# Interface mutations in a minibinder against a DUF2478 domain-containing protein

The starting design, a 66-residue helical minibinder, had no reliably predicted position on its target, a DUF2478 domain-containing protein from Methylobacteriaceae. All structures and effects on binding described here came from computation rather than experiment.

Target sequence: MATPILALTGASNPTIQSLLLTSARRWNHAGRRIVGVVEVPSSDGIGHRLKDLATGAQYAIYQELGSGSEACRLCGSGIIEACESLCRQIAAGCDLVVISKFGKLEAARSGLIAAFSAAIVAEKPIVTAVAPSFVEAWQCFAGPLSSFSAPEEAAIEAWRSMREAKDYKI

Starting design: DPAYRAGARQIRELVAMLANPPKDKRAFEAQVRRTSAAIEASKDPGDRQRYRDKLRVFVWVLEPQN

Folding the sequences together gives this model.
């Protein structure tokens, strides 16, 4: 049975984010209206940014701490801006929502949680990633609406195909 | 069905509040309780379940964290 949410796990975050991006591009080229965010590396090689798949906008999600700092911390304002934009895009209409991950901020009821909620309310299919440390929190949040999958193109496409078959009524 | 459309509007307002949370959560909490009550009053079991699935994400947000 194809659940409304497919949650990728079992590989490194860069591997999963690359797969989310390439899948979204493939679906978009096939004529699907894809909205979402994925994590991409910052141009300076330190930290990551969220890239809005529909607009191309990028938002900082890691911030350098002072001069010469090697430590990074999550940037709340960039994630908030990306999430607000994504929520508006979902409300405007789409075929599928890509949400980069459910991780530390989302388990604490912040970060991209409103985008998950907007997509669920709009009954849009979601593909996302769940960080291993937050699987239990994910199960409390959206477990009944989701299934886990290894991050493999064939599994994602099978899920997408089943979701689209349910959406067509003859 | 006016009750169904009102419920859908109430849920969209909850999404907006999550995306830009008020400093005082009492309005959000009251809206969640009102929406839940309206959903449970619906006579259509399918509509009740469909809305419960949608509401769970907002109920989870209100749960205490340690």

Each variant was built on, and compared with, the best design up to that point, termed the baseline. Mutated positions always belong to the binder.

(1) The variant combining phenylalanine 58 to leucine with tryptophan 60 to phenylalanine showed greatly improved predicted binding. The binder's third helix now had a defined placement, with Leu58 against target Val121 and Phe60 against target Arg109, Ile113 and Phe141. Leucine may have fitted beside Val121 better than an aromatic ring, although neither mutation was tested alone. Both were carried forward.

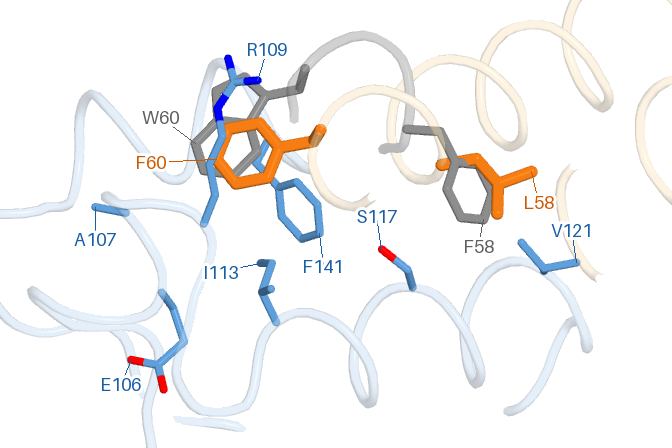
Phenylalanine 58 to leucine and tryptophan 60 to phenylalanine near target Arg109, Ile113, Val121 and Phe141, with old side chains gray, new ones orange and target residues blue. Throughout, dashed lines are the polar contacts of just the one model drawn; a bond that most other predictions lack is treated as absent in the text.

(2) Mutating arginine 56 to isoleucine, valine 57 to phenylalanine and glutamine 65 to valine produced much weaker predicted binding. The binder could no longer be placed reliably. In the baseline, Arg56 hydrogen-bonded to the backbone of target Phe141, while Val57 nestled against target Ser117, Ile120 and Phe141. An isoleucine side chain cannot donate that bond, and phenylalanine may have crowded the valine's site.

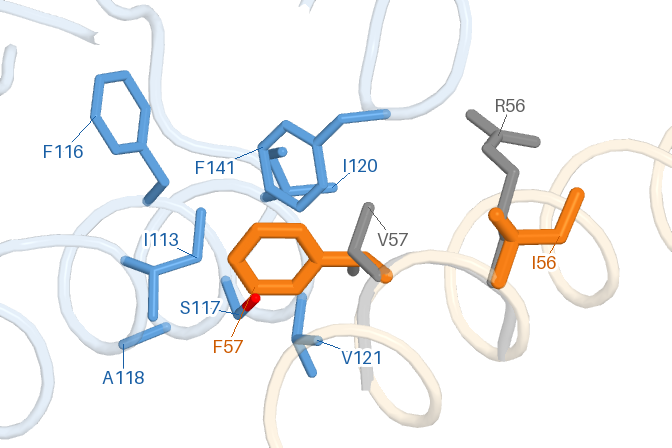
Arginine 56 to isoleucine and valine 57 to phenylalanine, overlaid on the baseline pose near target Ser117, Ile120 and Phe141.

(3) With valine 57 to glutamate, phenylalanine 60 to isoleucine and glutamate 63 to isoleucine, computed affinity appeared far lower. No dependable arrangement emerged. Plausible causes included a charge entering a largely nonpolar site, the loss of an aromatic ring, and removal of the salt bridge from Glu63 to target Arg109.

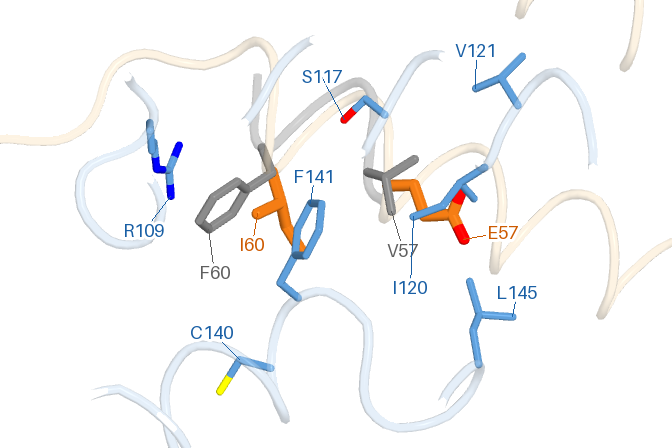
Valine 57 to glutamate and phenylalanine 60 to isoleucine, overlaid on the baseline pose near target Arg109, Ile120 and Phe141.

(4) Glutamate 29 to arginine with glutamine 65 to arginine amounted to a downgrade in predicted binding. Position 29 made no lasting target contact in either form. Whereas Gln65 had only grazed target Arg109, Arg65 lay against it and hydrogen-bonded to the backbone of target Ala108. Repulsion between the arginines may have outweighed that gain. The Glu63 salt bridge also disappeared, as did the hydrogen bond from the Val57 backbone to target Ser117.

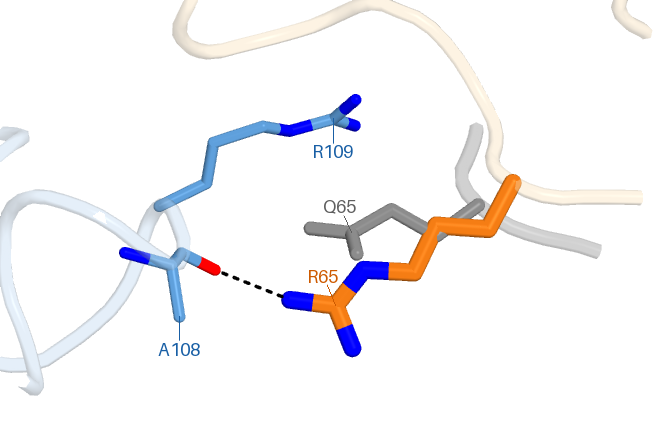
Glutamine 65 to arginine beside target Ala108 and Arg109.

(5) Carrying lysine 54 to arginine, arginine 56 to phenylalanine and valine 57 to alanine, the binder was severely impaired in modelled binding. Its placement became uncertain. Lys54 had formed a salt bridge with target Glu123 and a hydrogen bond to the backbone of target Val121. Arginine preserved that charge, so losing the Arg56 bond or shrinking Val57 may have mattered more.

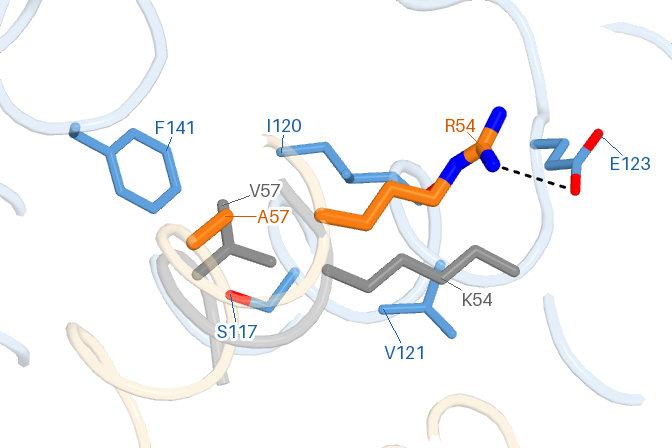
Lysine 54 to arginine and valine 57 to alanine near target Ile120, Val121 and Glu123.

(6) The serine 42 to methionine variant showed improved predicted binding and became the baseline. Neither residue at this loop position touched the target consistently, so the contacts did not explain the gain.

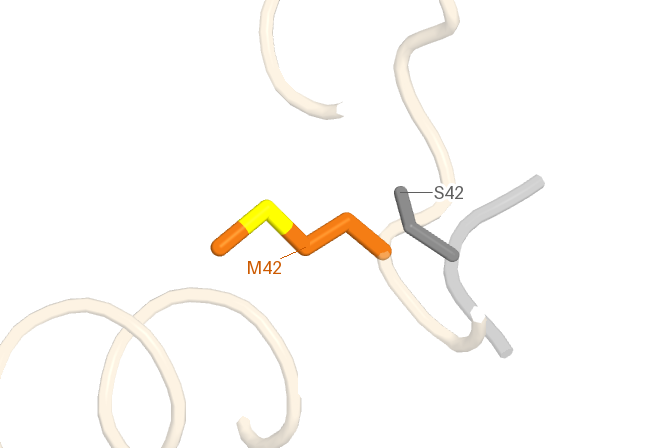
Serine 42 to methionine, with no target residue close enough to be drawn.

(7) Mutating valine 57 to tryptophan produced much weaker modelled binding. This change alone left the binder without a dependable pose, suggesting that the space among target Ser117, Ile120 and Phe141 suited compact valine but could not accommodate an indole ring.

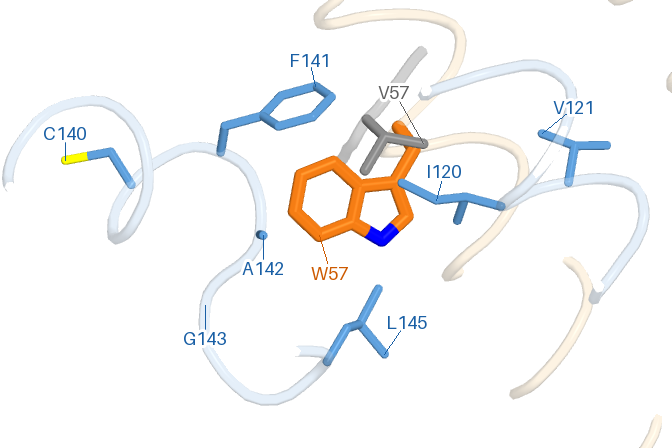
Valine 57 to tryptophan near target Ile120, Val121 and Phe141.

(8) With leucine 58 to phenylalanine and glutamate 63 to glutamine, expected affinity fell far below the baseline's. No clear binding mode remained. The larger ring may have fitted poorly against target Val121, consistent with the first variant, while neutral glutamine could not sustain the salt bridge to target Arg109.

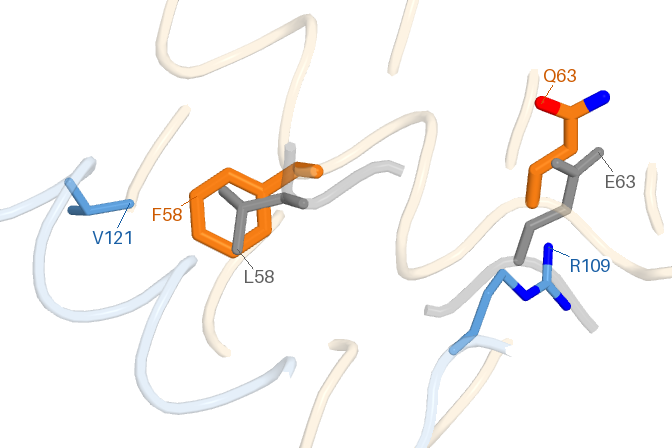
Leucine 58 to phenylalanine and glutamate 63 to glutamine with target Val121 and Arg109.

(9) Valine 57 to isoleucine, leucine 58 to valine and glutamine 65 to asparagine together represented a large downgrade in predicted binding. Although the mutations were conservative, the binder's position became unreliable. Since Gln65 had scarcely reached the target, the likelier cause was altered shape at positions 57 and 58, which had rested on target Ile120 and Val121 respectively.

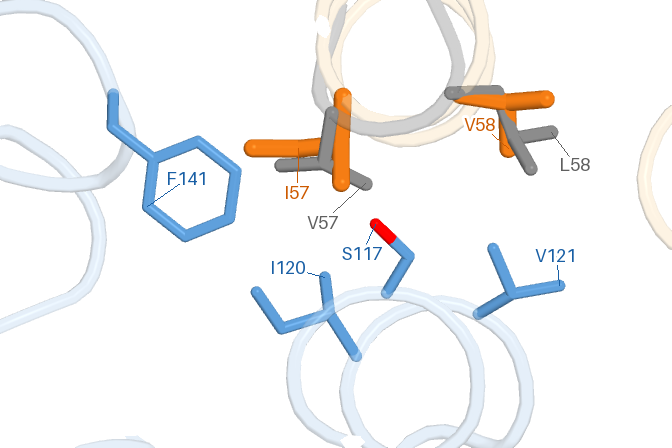
Valine 57 to isoleucine and leucine 58 to valine near target Ser117, Ile120, Val121 and Phe141.

(10) Bearing arginine 56 to glutamate and glutamine 65 to aspartate, the binder was greatly impaired in computed binding. Glu56 lost the hydrogen bond to target Phe141 and found no stable replacement. Asp65 formed a salt bridge with target Arg109, but Glu63 lost its own, and the Val57 backbone bond to target Ser117 vanished. The new ion pair apparently could not offset these losses.

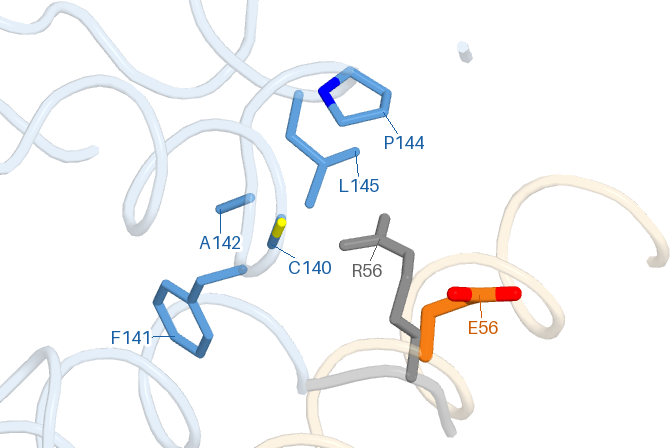
Arginine 56 to glutamate near target Cys140, Phe141 and Ala142.

(11) The variant combining arginine 34 to glutamate, phenylalanine 60 to tryptophan and valine 61 to threonine showed greatly improved predicted binding. Like phenylalanine, Trp60 lay against target Arg109, Ile113 and Phe141. It lacked Phe60's backbone hydrogen bond to Arg109, but reached target Ala107, Ala137 and Cys140 and hydrogen-bonded to the backbone of target Glu106. Thr61 kept valine's contact with target Ile113, added Ala114 and hydrogen-bonded to Ser117. Position 34 had no persistent contact before or after. The larger ring, its NH and the threonine hydroxyl plausibly contributed, though no mutation was isolated. All three entered the baseline.

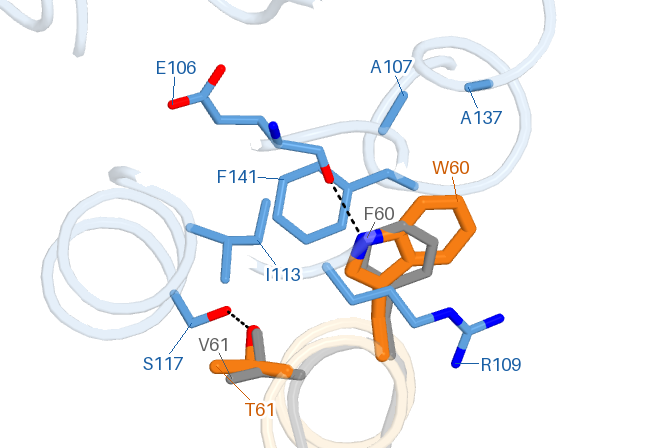
Phenylalanine 60 to tryptophan and valine 61 to threonine near target Glu106, Ile113, Ser117 and Phe141.

(12) Mutating tryptophan 60 to phenylalanine and threonine 61 to tryptophan produced far weaker predicted binding. The complex had no trustworthy arrangement. The groups that had bonded to target Glu106 and Ser117 were gone, and since earlier baselines had tolerated Phe60, bulk at position 61 was a likely aggravating factor.

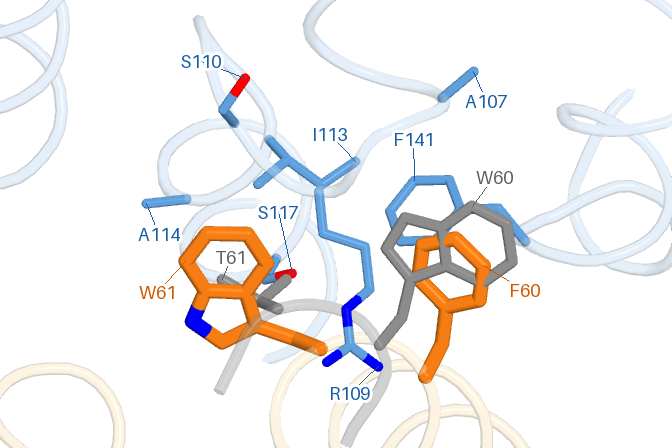
Tryptophan 60 to phenylalanine and threonine 61 to tryptophan near target Ile113, Ala114, Ser117 and Phe141.

(13) With arginine 56 to valine, threonine 61 to tyrosine and glutamate 63 to glutamine, modelled affinity appeared much lower. The binder lacked a settled placement. The replaced residues had made polar links to target Phe141, Ser117 and Arg109 respectively, and tyrosine may also have crowded the target helix at Ile113 and Ala114.

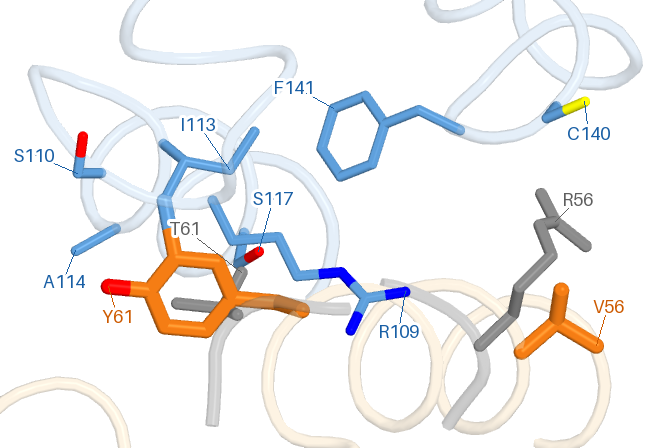
Arginine 56 to valine and threonine 61 to tyrosine near target Ile113, Ala114, Ser117 and Phe141.

(14) Valine 57 to threonine was a downgrade in predicted binding. Thr57 kept the backbone hydrogen bond to target Ser117 and the contacts with Ile120 and Phe141, but no longer packed against Ser117. Elsewhere, binder Ile11 and Leu18 reached target Val121 and Ser117 respectively, and Arg56 bonded to the backbone of target Ala142. As threonine resembles valine in shape, the cost of burying a hydroxyl may have outweighed these additions.

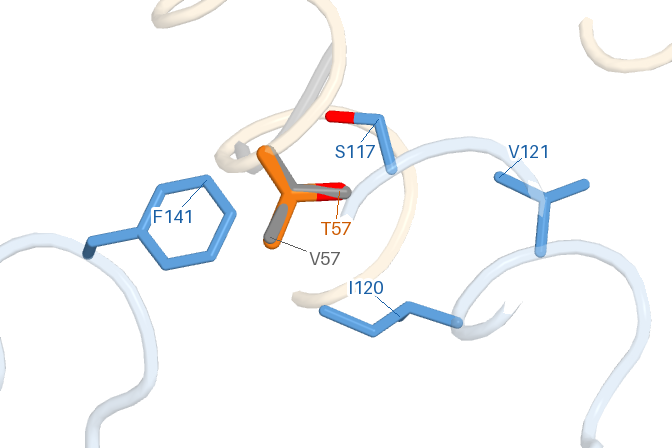
Valine 57 to threonine among target Ser117, Ile120, Val121 and Phe141.

(15) Carrying valine 57 to tyrosine, the binder was severely impaired in computed binding. Tyr57 touched target Ile120, Phe141 and Leu145 and hydrogen-bonded to the Phe141 backbone, but left Ser117, against which binder Leu18 and Thr61 now packed. Binder Asp53 and Lys54 lost their packing against target Leu145 and Glu123 respectively, and Arg56 lost its bond to Phe141. The ring seemingly gained contacts at its neighbors' expense.

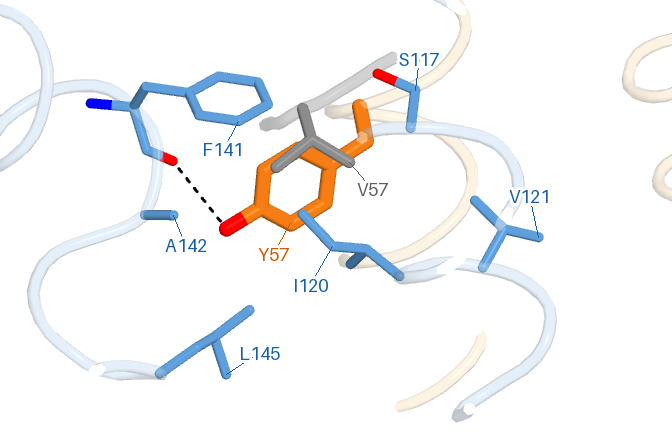
Valine 57 to tyrosine near target Ile120, Phe141 and Leu145.

(16) The variant combining arginine 50 to tyrosine, aspartate 53 to phenylalanine and valine 57 to phenylalanine showed greatly reduced predicted binding. It could not be positioned with confidence. Tyrosine could not replace the salt bridge from Arg50 to target Glu123, and the phenylalanines may have crowded target Leu145, Ile120 and Phe141.

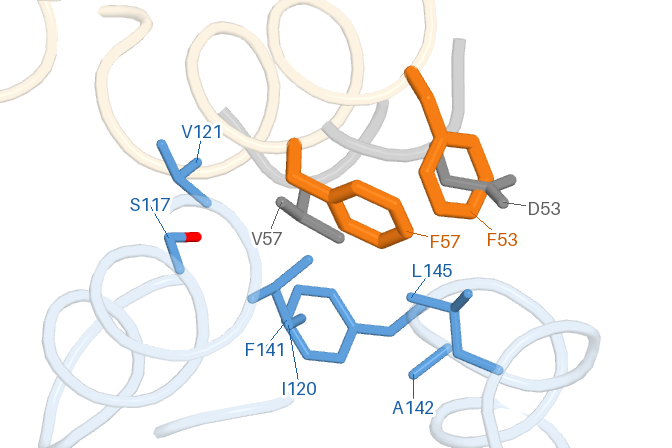
Aspartate 53 to phenylalanine and valine 57 to phenylalanine near target Ile120, Phe141 and Leu145.

The best design overall was variant 11, which had a confidently modelled interface and far better predicted binding than the start. It differed from the start by Glu34, Met42, Leu58 and Thr61, with the original Trp60 restored.

Final design: DPAYRAGARQIRELVAMLANPPKDKRAFEAQVRETSAAIEAMKDPGDRQRYRDKLRVLVWTLEPQN

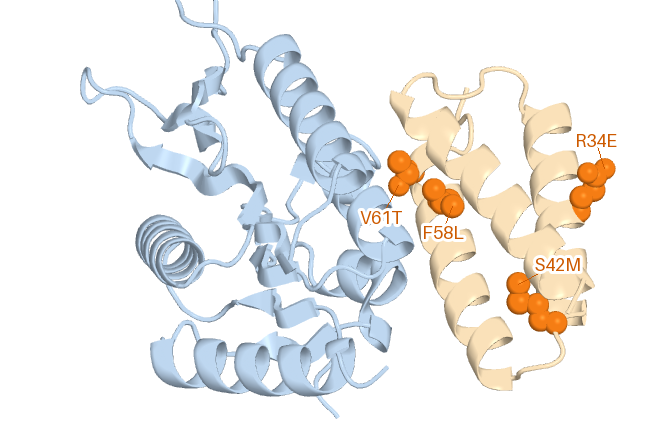
The final complex, with the target pale blue, the binder pale orange and side chains differing from the start as orange spheres.

Against this target, the predictions favored a helix presenting closely fitted nonpolar side chains: Val57 against target Ile120 and Phe141, Leu58 against target Val121, and Trp60 spanning target Ile113, Ala137 and Phe141, alongside a small Thr61 bonded to target Ser117. Val15 and Leu18 on the binder's first helix extended this surface. Around it, the favored design paired Arg50 and Lys54 with target Glu123, Arg56 with the target Phe141 backbone, and Glu63 with target Arg109. Met42 helped without evident contact. Among interface positions only 57 was varied alone, and there the predictions disfavored both aromatic bulk and polarity. Combined mutations argued more tentatively against aromatic residues at 58 and 61, a positive charge at 65, and replacing Arg56 or Glu63.